The target was the cyclin-dependent kinases regulatory subunit.

Target sequence: MTHELAARIEYSEKYVDDTHEYRHVLLPKEMQRSLPDRLLAETEWRQLGVQQSRGWVHYAIHKPEPHILLFRRPLGTDPTTGRVNSSMEREAKEKYAQEMGQVRQ

Starting binder, a nanobody numbered sequentially along its chain: EVQLVESGGGVVQPGGSLRLSCVASRIDFSDYWHAWYRQTPGNQRDWLATIDTDGSAHYADSVKGRFTVSRDNAKNTVYLQMNSLRPEDTALYYCRDYGDGYWGQGTLVTVSS

Predicted structure:
């Protein structure tokens, strides 16, 4: 049953700004009553069955739909360690600037 | 980005067996759960089986006793052994890496007499 519910968790594509990358994770609505009215620590959201790479922080609650968990991590976060790598940070910021240039054309 | 490649699908008669494989392109493969799903046209993907990081396996009632999920962390590979196949098992089979919710492209299994 817990694994059956975890199988219904949905992960959005990532989206970015000039400092962070973001994603949201949609829990089945049945899990909503188990959610505390506060931000979750990593161990807490992993215990719900949310599995994602390292460095993600539950940074906000969307009160109308609290079963949608809002995550972010700094641009250039190494997904295997959760730490910011300076070469990956530079690469991510250059990619963001390039994409914004393409959008403005 | 993580890529998953399923293989091993094909055409088989009822009562037959197939073994599906899913190879993942990630260094931290051993840190995450993996799962198999299947999908028929016009329907949502149905969860079939999950393999935990310690090798514990969990199954949907519809496949319990017929399907076995396993993993080989040295090869970054998840397997689905499917036995006693039935025509209703005909579907596109997907593997899923739970680390960030990645999906493979699917491998087609057709069970027909």
């Amino acid at each position: 049953m817990t694994h059956e519910l975890a199988a219904r968790i949905e992960y959005s594509e990532k989206y970015v700004d000039d400092t962070h990358e973001y994603r949201h994770v949609l829990l089945p609505k049945e899990m909503q009553r188990s959610l505390p009215d506060r931000l979750l620590a990593e161990t807490e959201w992993r215990q719900l069955g949310v599995q994602q790479s390292r460095g993600w922080v539950h940074y906000a609650i969307h009160k109308p739909e609290p079963h949608i968990l809002l995550f972010r991590r700094p641009l250039g976060t190494d997904p295997t360690t959760g730490r910011v790598n300076s070469s990956m940070e530079r690469e991510a910021k250059e990619k963001y600037a390039q994409e914004m240039g393409q959008v403005r054309q | 980005e993580v890529q998953l490649v399923e293989s091993g699908g094909g055409v088989v008669q009822p009562g037959g067996s197939l073994r599906l494989s899913c190879v993942a392109s990630r260094i931290d493969f051993s840190d995450y759960w993996h799962a198999w799903y299947r999908q028929t046209p016009g329907n949502q993907r149905d969860w079939l089986a999950t393999i935990d990081t310690d090798g514990s396996a969990h199954y949907a009632d519809s496949v319990k006793g017929r399907f076995t999920v396993s993993r080989d962390n040295a090869k970054n590979t998840v397997y689905l052994q499917m036995n006693s196949l039935r025509p209703e098992d005909t579907a596109l089979y997907y593997c899923r890496d739970y680390g960030d919710g990645y999906w493979g492209q699917g491998t087609l299994v057709t069970v027909s007499s």

All structures and binding effects described here were computed, and none were measured.

## Round 1: Y98I

Y98I changed a CDR3 tyrosine that lay against the target's Q51. With this edit included, the binder was predicted to fall far behind the starting design. No reliable bound structure emerged. Isoleucine branches right beside the backbone and may have crowded the loop. Y98 stayed.

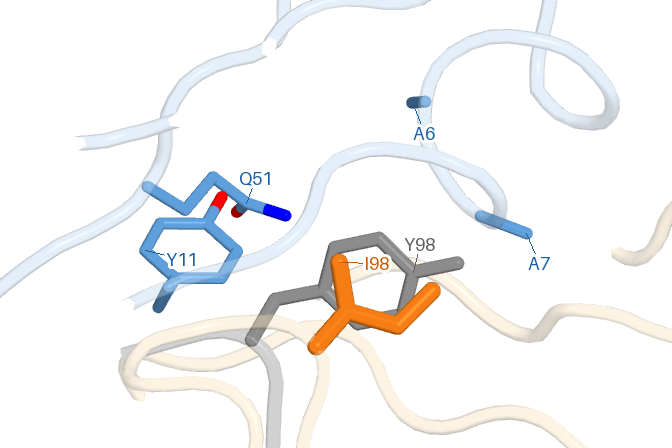
Binder edit Y98I near target A6, A7, Y11 and Q51, with the old side chain gray, the new one orange and target residues blue. Dashes in these pictures mark polar contacts in a single prediction; the text counts only contacts that most of the models share.

## Round 2: D31E, H58S, Y98L

D31E lengthened a CDR1 acid paired with target R54, H58S shrank a CDR2 residue resting on target H3, and Y98L replaced the tyrosine against target Q51. The modelled complex was tighter than with the starting design.

E31 kept the salt bridge, S58 hydrogen-bonded to H3 while still packing against it, and L98 settled on the target's helical A6 and A7. Binder W33 also reached A6 and binder T50 bonded to the H3 backbone, although Y32 lost its packing on target Q52. Leucine plausibly suited the small nonpolar alanines, and serine may have left H3 more room, but no edit could be credited alone. All three were carried forward in the best design so far.

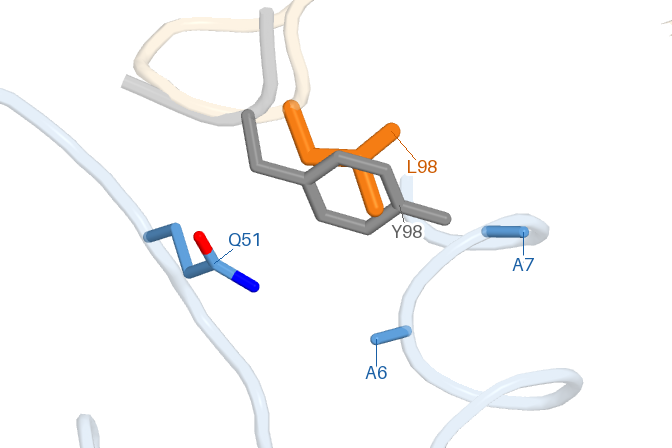
Binder edit Y98L with target A6, A7 and Q51.

## Round 3: G99E

G99E added an acidic side chain to a CDR3 glycine that only grazed target Q51. Given this edit, expected binding was greatly diminished. The variant could not be placed on the target with confidence. The loop may have needed glycine's small size or its unusual backbone angles, and G99 was retained.

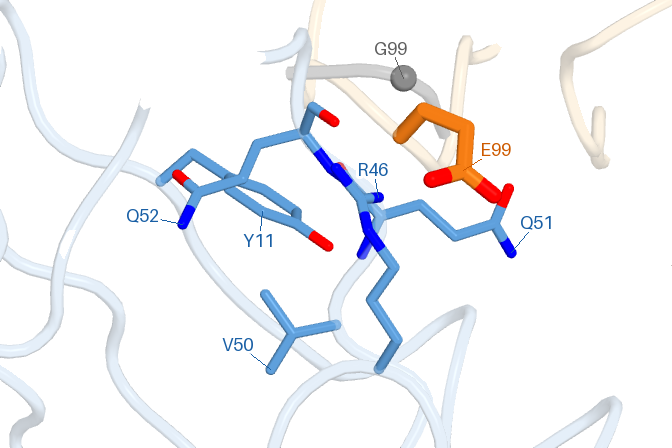
Binder edit G99E, overlaid on the earlier design's pose, with target Y11, R46, V50, Q51 and Q52.

## Round 4: S56F

S56F put an aromatic ring on a CDR2 position at the fringe of target H3. After the edit, predicted affinity was about the same. The phenylalanine also just brushed H3, suggesting that the extra bulk found little to pack against. The edit was not kept.

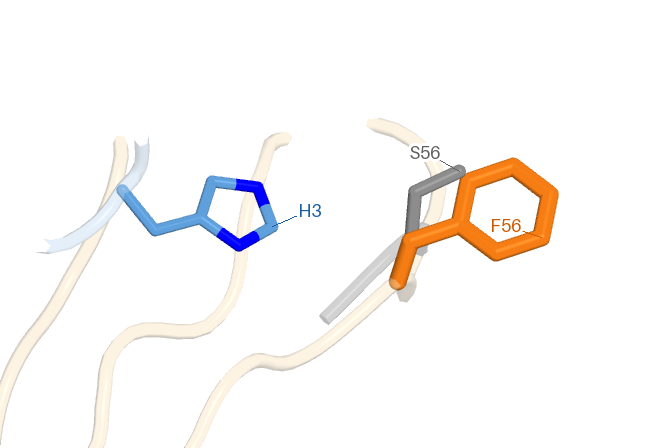
Binder edit S56F beside target H3.

## Round 5: Y32W, D52L, G99D

Y32W enlarged a CDR1 residue in light contact with target Q51, Q52 and S53. D52L removed a CDR2 acid that hydrogen-bonded to and packed on target H3, and G99D replaced the glycine near Q51. Predicted binding worsened sharply.

No dependable pose was found. Leucine could not have supplied the hydrogen bond to H3, and G99D resembled the edit of round 3, but the three effects could not be separated. None was adopted.

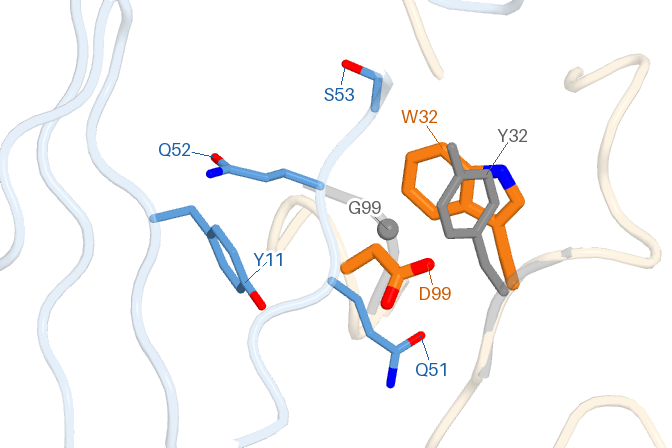
Binder edits G99D and Y32W, overlaid on the earlier design's pose, with target Y11, Q51, Q52 and S53.

## Round 6: D28T

D28T exchanged a CDR1 acid that skimmed target T80 for a neutral residue. In comparison to the best design so far, the variant showed essentially no change in predicted affinity. T28 did pack on T80, but this peripheral contact apparently added little. D28 remained.

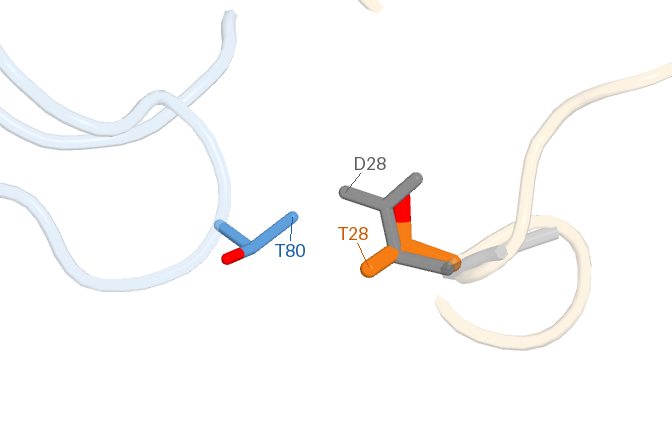
Binder edit D28T beside target T80.

## Round 7: Y32M

Y32M replaced the ring lying loosely along target Q51, Q52 and S53 with a flexible chain. With methionine there, the binder was expected to underperform the best design so far by a wide margin.

M32 still brushed Q51 and Q52, while binder L98 lost its packing on target A6. Such small contact changes hardly explained so large a drop. The tyrosine may have helped position the neighbouring CDR3, and it was kept.

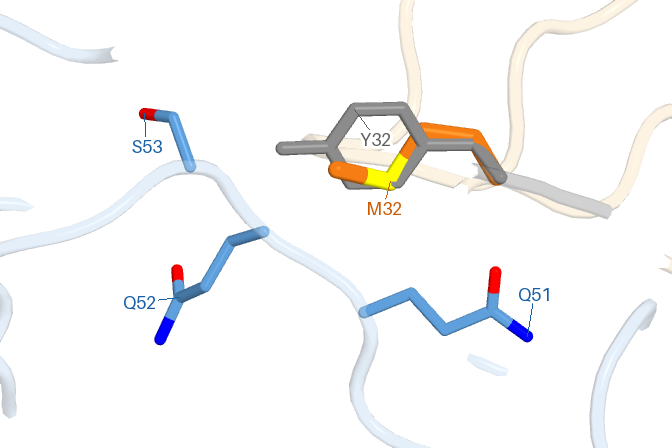
Binder edit Y32M with target Q51, Q52 and S53.

## Round 8: D28E, E31A, D52S

D28E lengthened the acid near target T80, E31A removed the partner of target R54, and D52S shortened the residue bonded to target H3. The complex was predicted to be much looser than with the best design so far.

E28 took over the salt bridge to R54, and A31 had no stable contact. S52 scarcely reached H3, and binder L98 came off target A6. The replacement salt bridge was evidently not enough, perhaps because the hold on H3 had weakened too. All three edits were dropped.

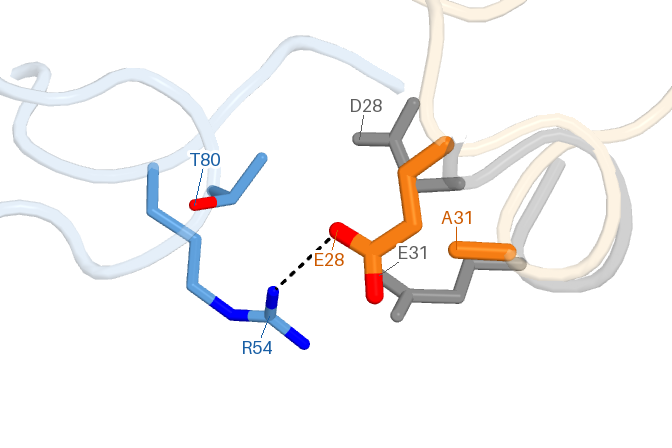
Binder edits D28E and E31A with target R54 and T80.

## Round 9: D52N

D52N swapped the acid that bonded to and packed on target H3 for an amide of nearly the same shape. Given this edit alone, the model expected far weaker binding.

N52 made only glancing contact with H3, and new packing of binder Y32 on target Q51 did not compensate. Since size barely changed, the carboxylate probably mattered, as a charged hydrogen-bond acceptor for the histidine. That also fitted the results for variants carrying leucine or serine here. D52 stayed.

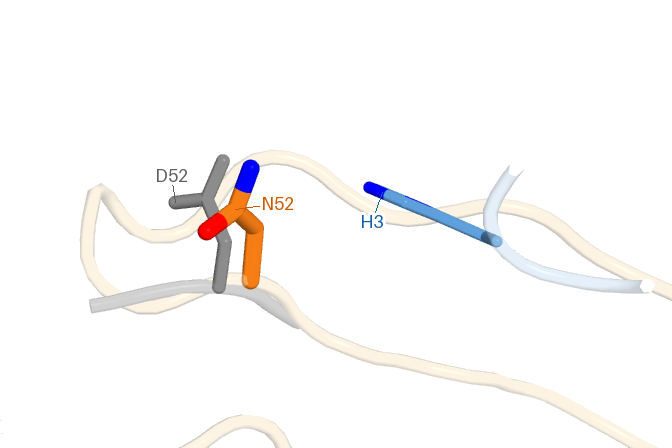
Binder edit D52N beside target H3.

## Round 10: E31G, Y32I, D100S

E31G removed the acid paired with target R54, and Y32I replaced the tyrosine beside target Q51 to S53. D100S altered a CDR3 residue that formed a salt bridge with target R23, packed on R23, Q52 and S53, and hydrogen-bonded to S53 and, backbone to backbone, to Q51. After these edits, computed affinity was far lower.

The model gave no trustworthy complex. Removing the partners of both arginines was a likely contributor, though round 7 showed that changing Y32 could be costly by itself. The set was discarded.

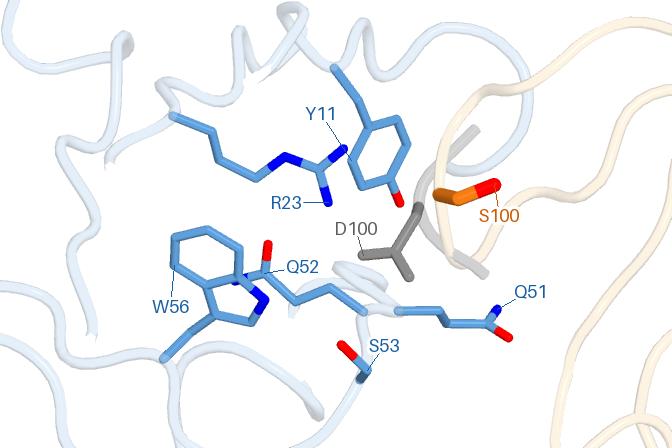
Binder edit D100S with target Y11, R23, Q51, Q52, S53 and W56.

## Round 11: G99P

G99P put a rigid ring in place of the glycine at the edge of target Q51. Modelled binding fell steeply, and the pose became uncertain. Proline is uncharged, so the acids tried earlier probably suffered from more than their charge. A need for little bulk or a flexible backbone between binder L98 and D100 fitted every substitution here. G99 was retained.

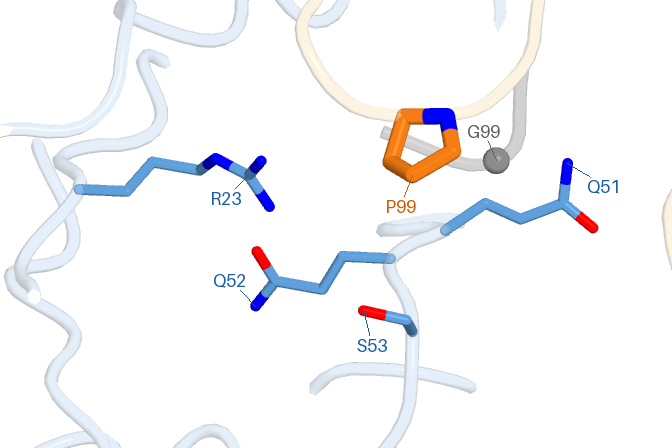
Binder edit G99P with target R23, Q51, Q52 and S53.

## Round 12: W33Y, S56Y, L98N

W33Y changed the CDR1 tryptophan that packed on target H3, A6 and Q51 and made a backbone hydrogen bond to Q51. S56Y enlarged the serine near H3, and L98N made the residue on target A6 and A7 polar. Compared with the best design so far, this binder showed a large predicted loss of affinity.

No convincing pose remained. Since position 56 had tolerated phenylalanine, the smaller ring at 33 and the amide facing the alanines were the likelier causes. None of the edits was kept.

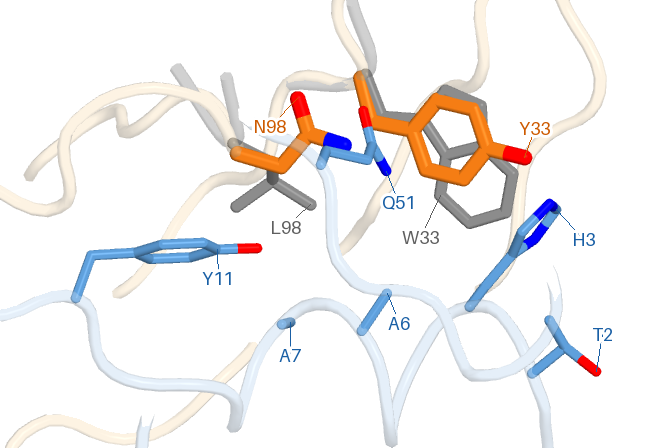
Binder edits W33Y and L98N, overlaid on the earlier design's pose, with target T2, H3, A6, A7, Y11 and Q51.

## Round 13: W33G, A57G, L98S

W33G removed the ring spanning target H3, A6 and Q51, A57G trimmed a CDR2 residue that grazed H3, and L98S shrank the leucine on target A6 and A7. With these included, the binder was predicted to trail the best design so far badly.

The binder had no well-defined position on the target. Much of the nonpolar surface covering the target's helix was gone, a plausible cause that could not be pinned on one edit. The set was rejected.

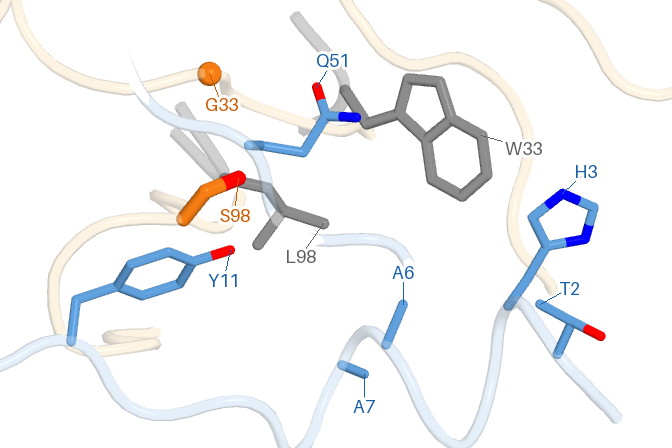
Binder edits L98S and W33G with target T2, H3, A6, A7, Y11 and Q51.

## Round 14: D28T, E31D, A57Q

D28T changed the acid near target T80, E31D shortened the partner of target R54, and A57Q enlarged the alanine bordering target H3. The resulting complex was computed to be much looser than with the best design so far.

T28, D31 and Q57 only brushed those residues, so the salt bridge was gone. Binder T50 lost its bond to the H3 backbone, and L98 left target A6. In exchange, L98 made a backbone hydrogen bond to target Y11, and Y32 packed on target Q51 and Q52. D28T alone had been neutral, which pointed to the other edits or the combination, although aspartate had reached R54 in the starting design. Nothing was carried forward.

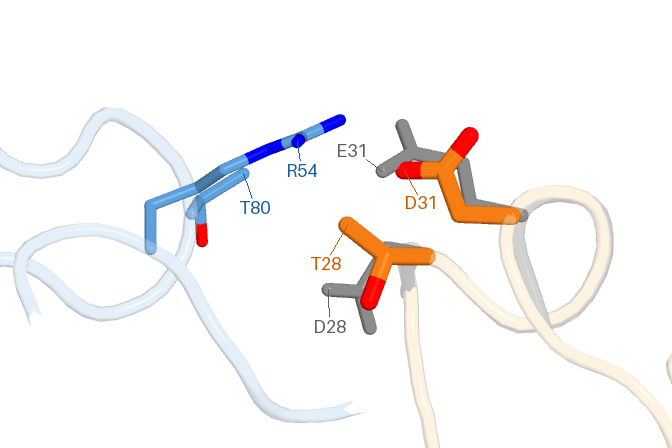
Binder edits E31D and D28T with target R54 and T80.

## Round 15: H34K

H34K changed a CDR1 residue that had no lasting contact with the target. Given this edit, the model expected improved binding. K34 made no stable contact either, so the interface did not explain the gain. An indirect effect on the adjacent W33 or on CDR3 was possible. This variant became the best design so far.

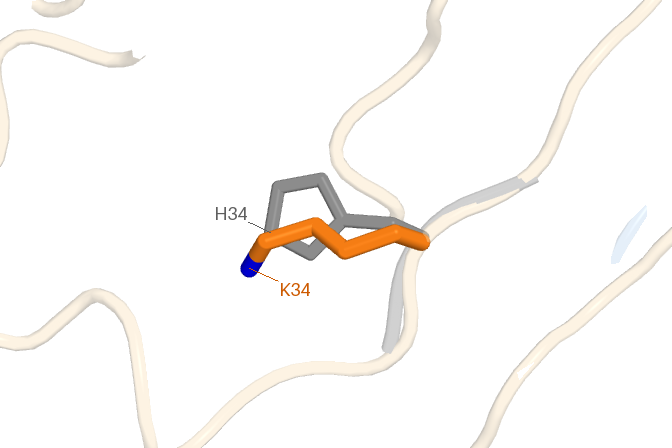
Binder edit H34K, with no target residue close enough to be drawn.

## Round 16: R96L

R96L replaced the CDR3 arginine that hydrogen-bonded to the backbone of target A7 and I9. After the edit, predicted affinity was much lower, and no reliable pose was obtained. Arginine can donate hydrogen bonds to carbonyls left exposed at the end of a helix. Leucine cannot, which probably accounted for the loss. R96 stayed.

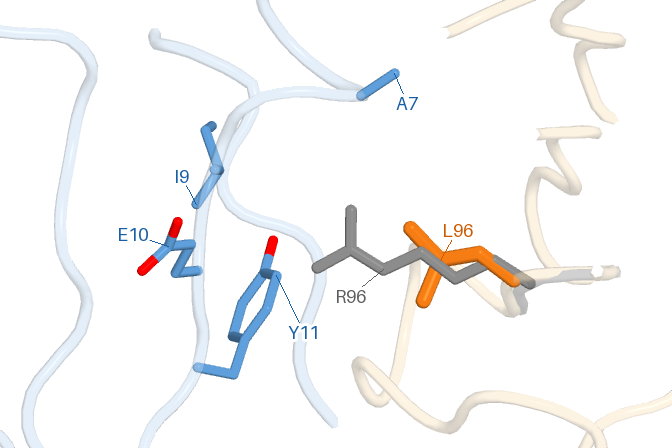
Binder edit R96L, overlaid on the earlier design's pose, with target A7, I9, E10 and Y11.

## Round 17: E31D, T50H, L98Y

E31D shortened the acid paired with target R54. T50H enlarged a CDR2 residue that packed on target H3 and bonded to its backbone, and L98Y restored tyrosine in place of the leucine on target A6 and A7. Predicted binding worsened greatly.

D31 held the salt bridge this time, H50 packed on H3 without the hydrogen bond, and Y98 lay on target A6 and Q51. Binder W33 lost A6, framework Y37 lost its bond to the A7 backbone, and framework W47 traded target E4 for H3. Binder D28 gained packing on target T80. The two bulkier residues may together have displaced the target's helix. The edits were not adopted.

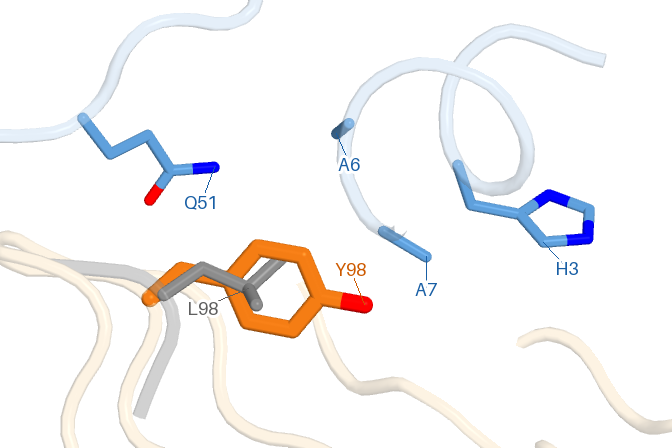
Binder edit L98Y with target H3, A6, A7 and Q51.

## Round 18: S56R

S56R placed a long, positive side chain at the margin of target H3. Relative to the best design so far, the variant showed no real change in predicted affinity. Like phenylalanine before it, R56 merely grazed H3, so the position probably faced mostly solvent. S56 was kept.

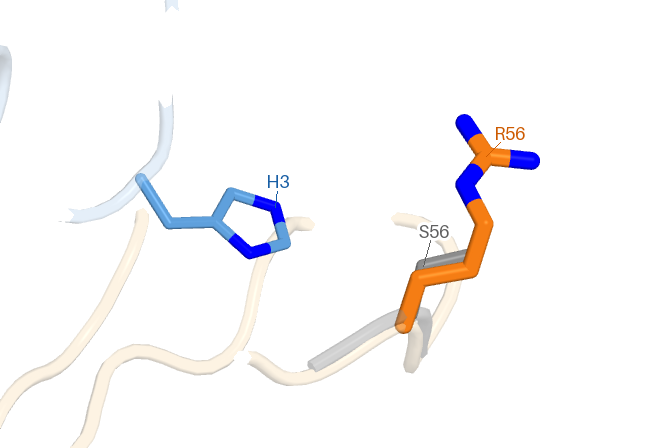
Binder edit S56R beside target H3.

## What the target wants

The best design overall came from round 15 and carried D31E, H34K, H58S and Y98L. It was predicted to bind far better than the starting design, with a confidently modelled interface.

Final sequence: EVQLVESGGGVVQPGGSLRLSCVASRIDFSEYWKAWYRQTPGNQRDWLATIDTDGSASYADSVKGRFTVSRDNAKNTVYLQMNSLRPEDTALYYCRDLGDGYWGQGTLVTVSS

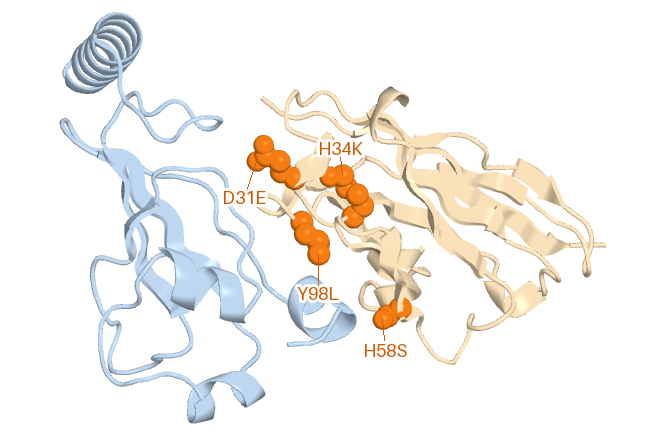
The whole final complex, with the target pale blue, the binder pale orange and side chains that differ from the start as orange spheres.

Around target H3, the predictions favored the binder's acid at 52, with the small hydroxyl residues T50 and S58 adding hydrogen bonds. The rest of that helix was covered by W33, framework W47 and L98, while Y37 and R96 donated hydrogen bonds to the target's backbone at the helix end. On the other side, acids at binder positions 31 and 100 paired with target R54 and R23, and Y32, W33 and D100 held the target's Q51 to S53 loop. The case for W33, T50, D100 and the edits at 31, 58 and 98 rested on contacts and combined edits, and Y37 and W47 were never varied.

Single edits argued against neutralizing D52, making R96 nonpolar, replacing G99, or using methionine at 32 or isoleucine at 98. Edits at the peripheral positions 28 and 56 offered no predicted gain on their own. The predictions also favored keeping Y32, G99 and K34, all of which mattered more than their slight or absent contacts suggested.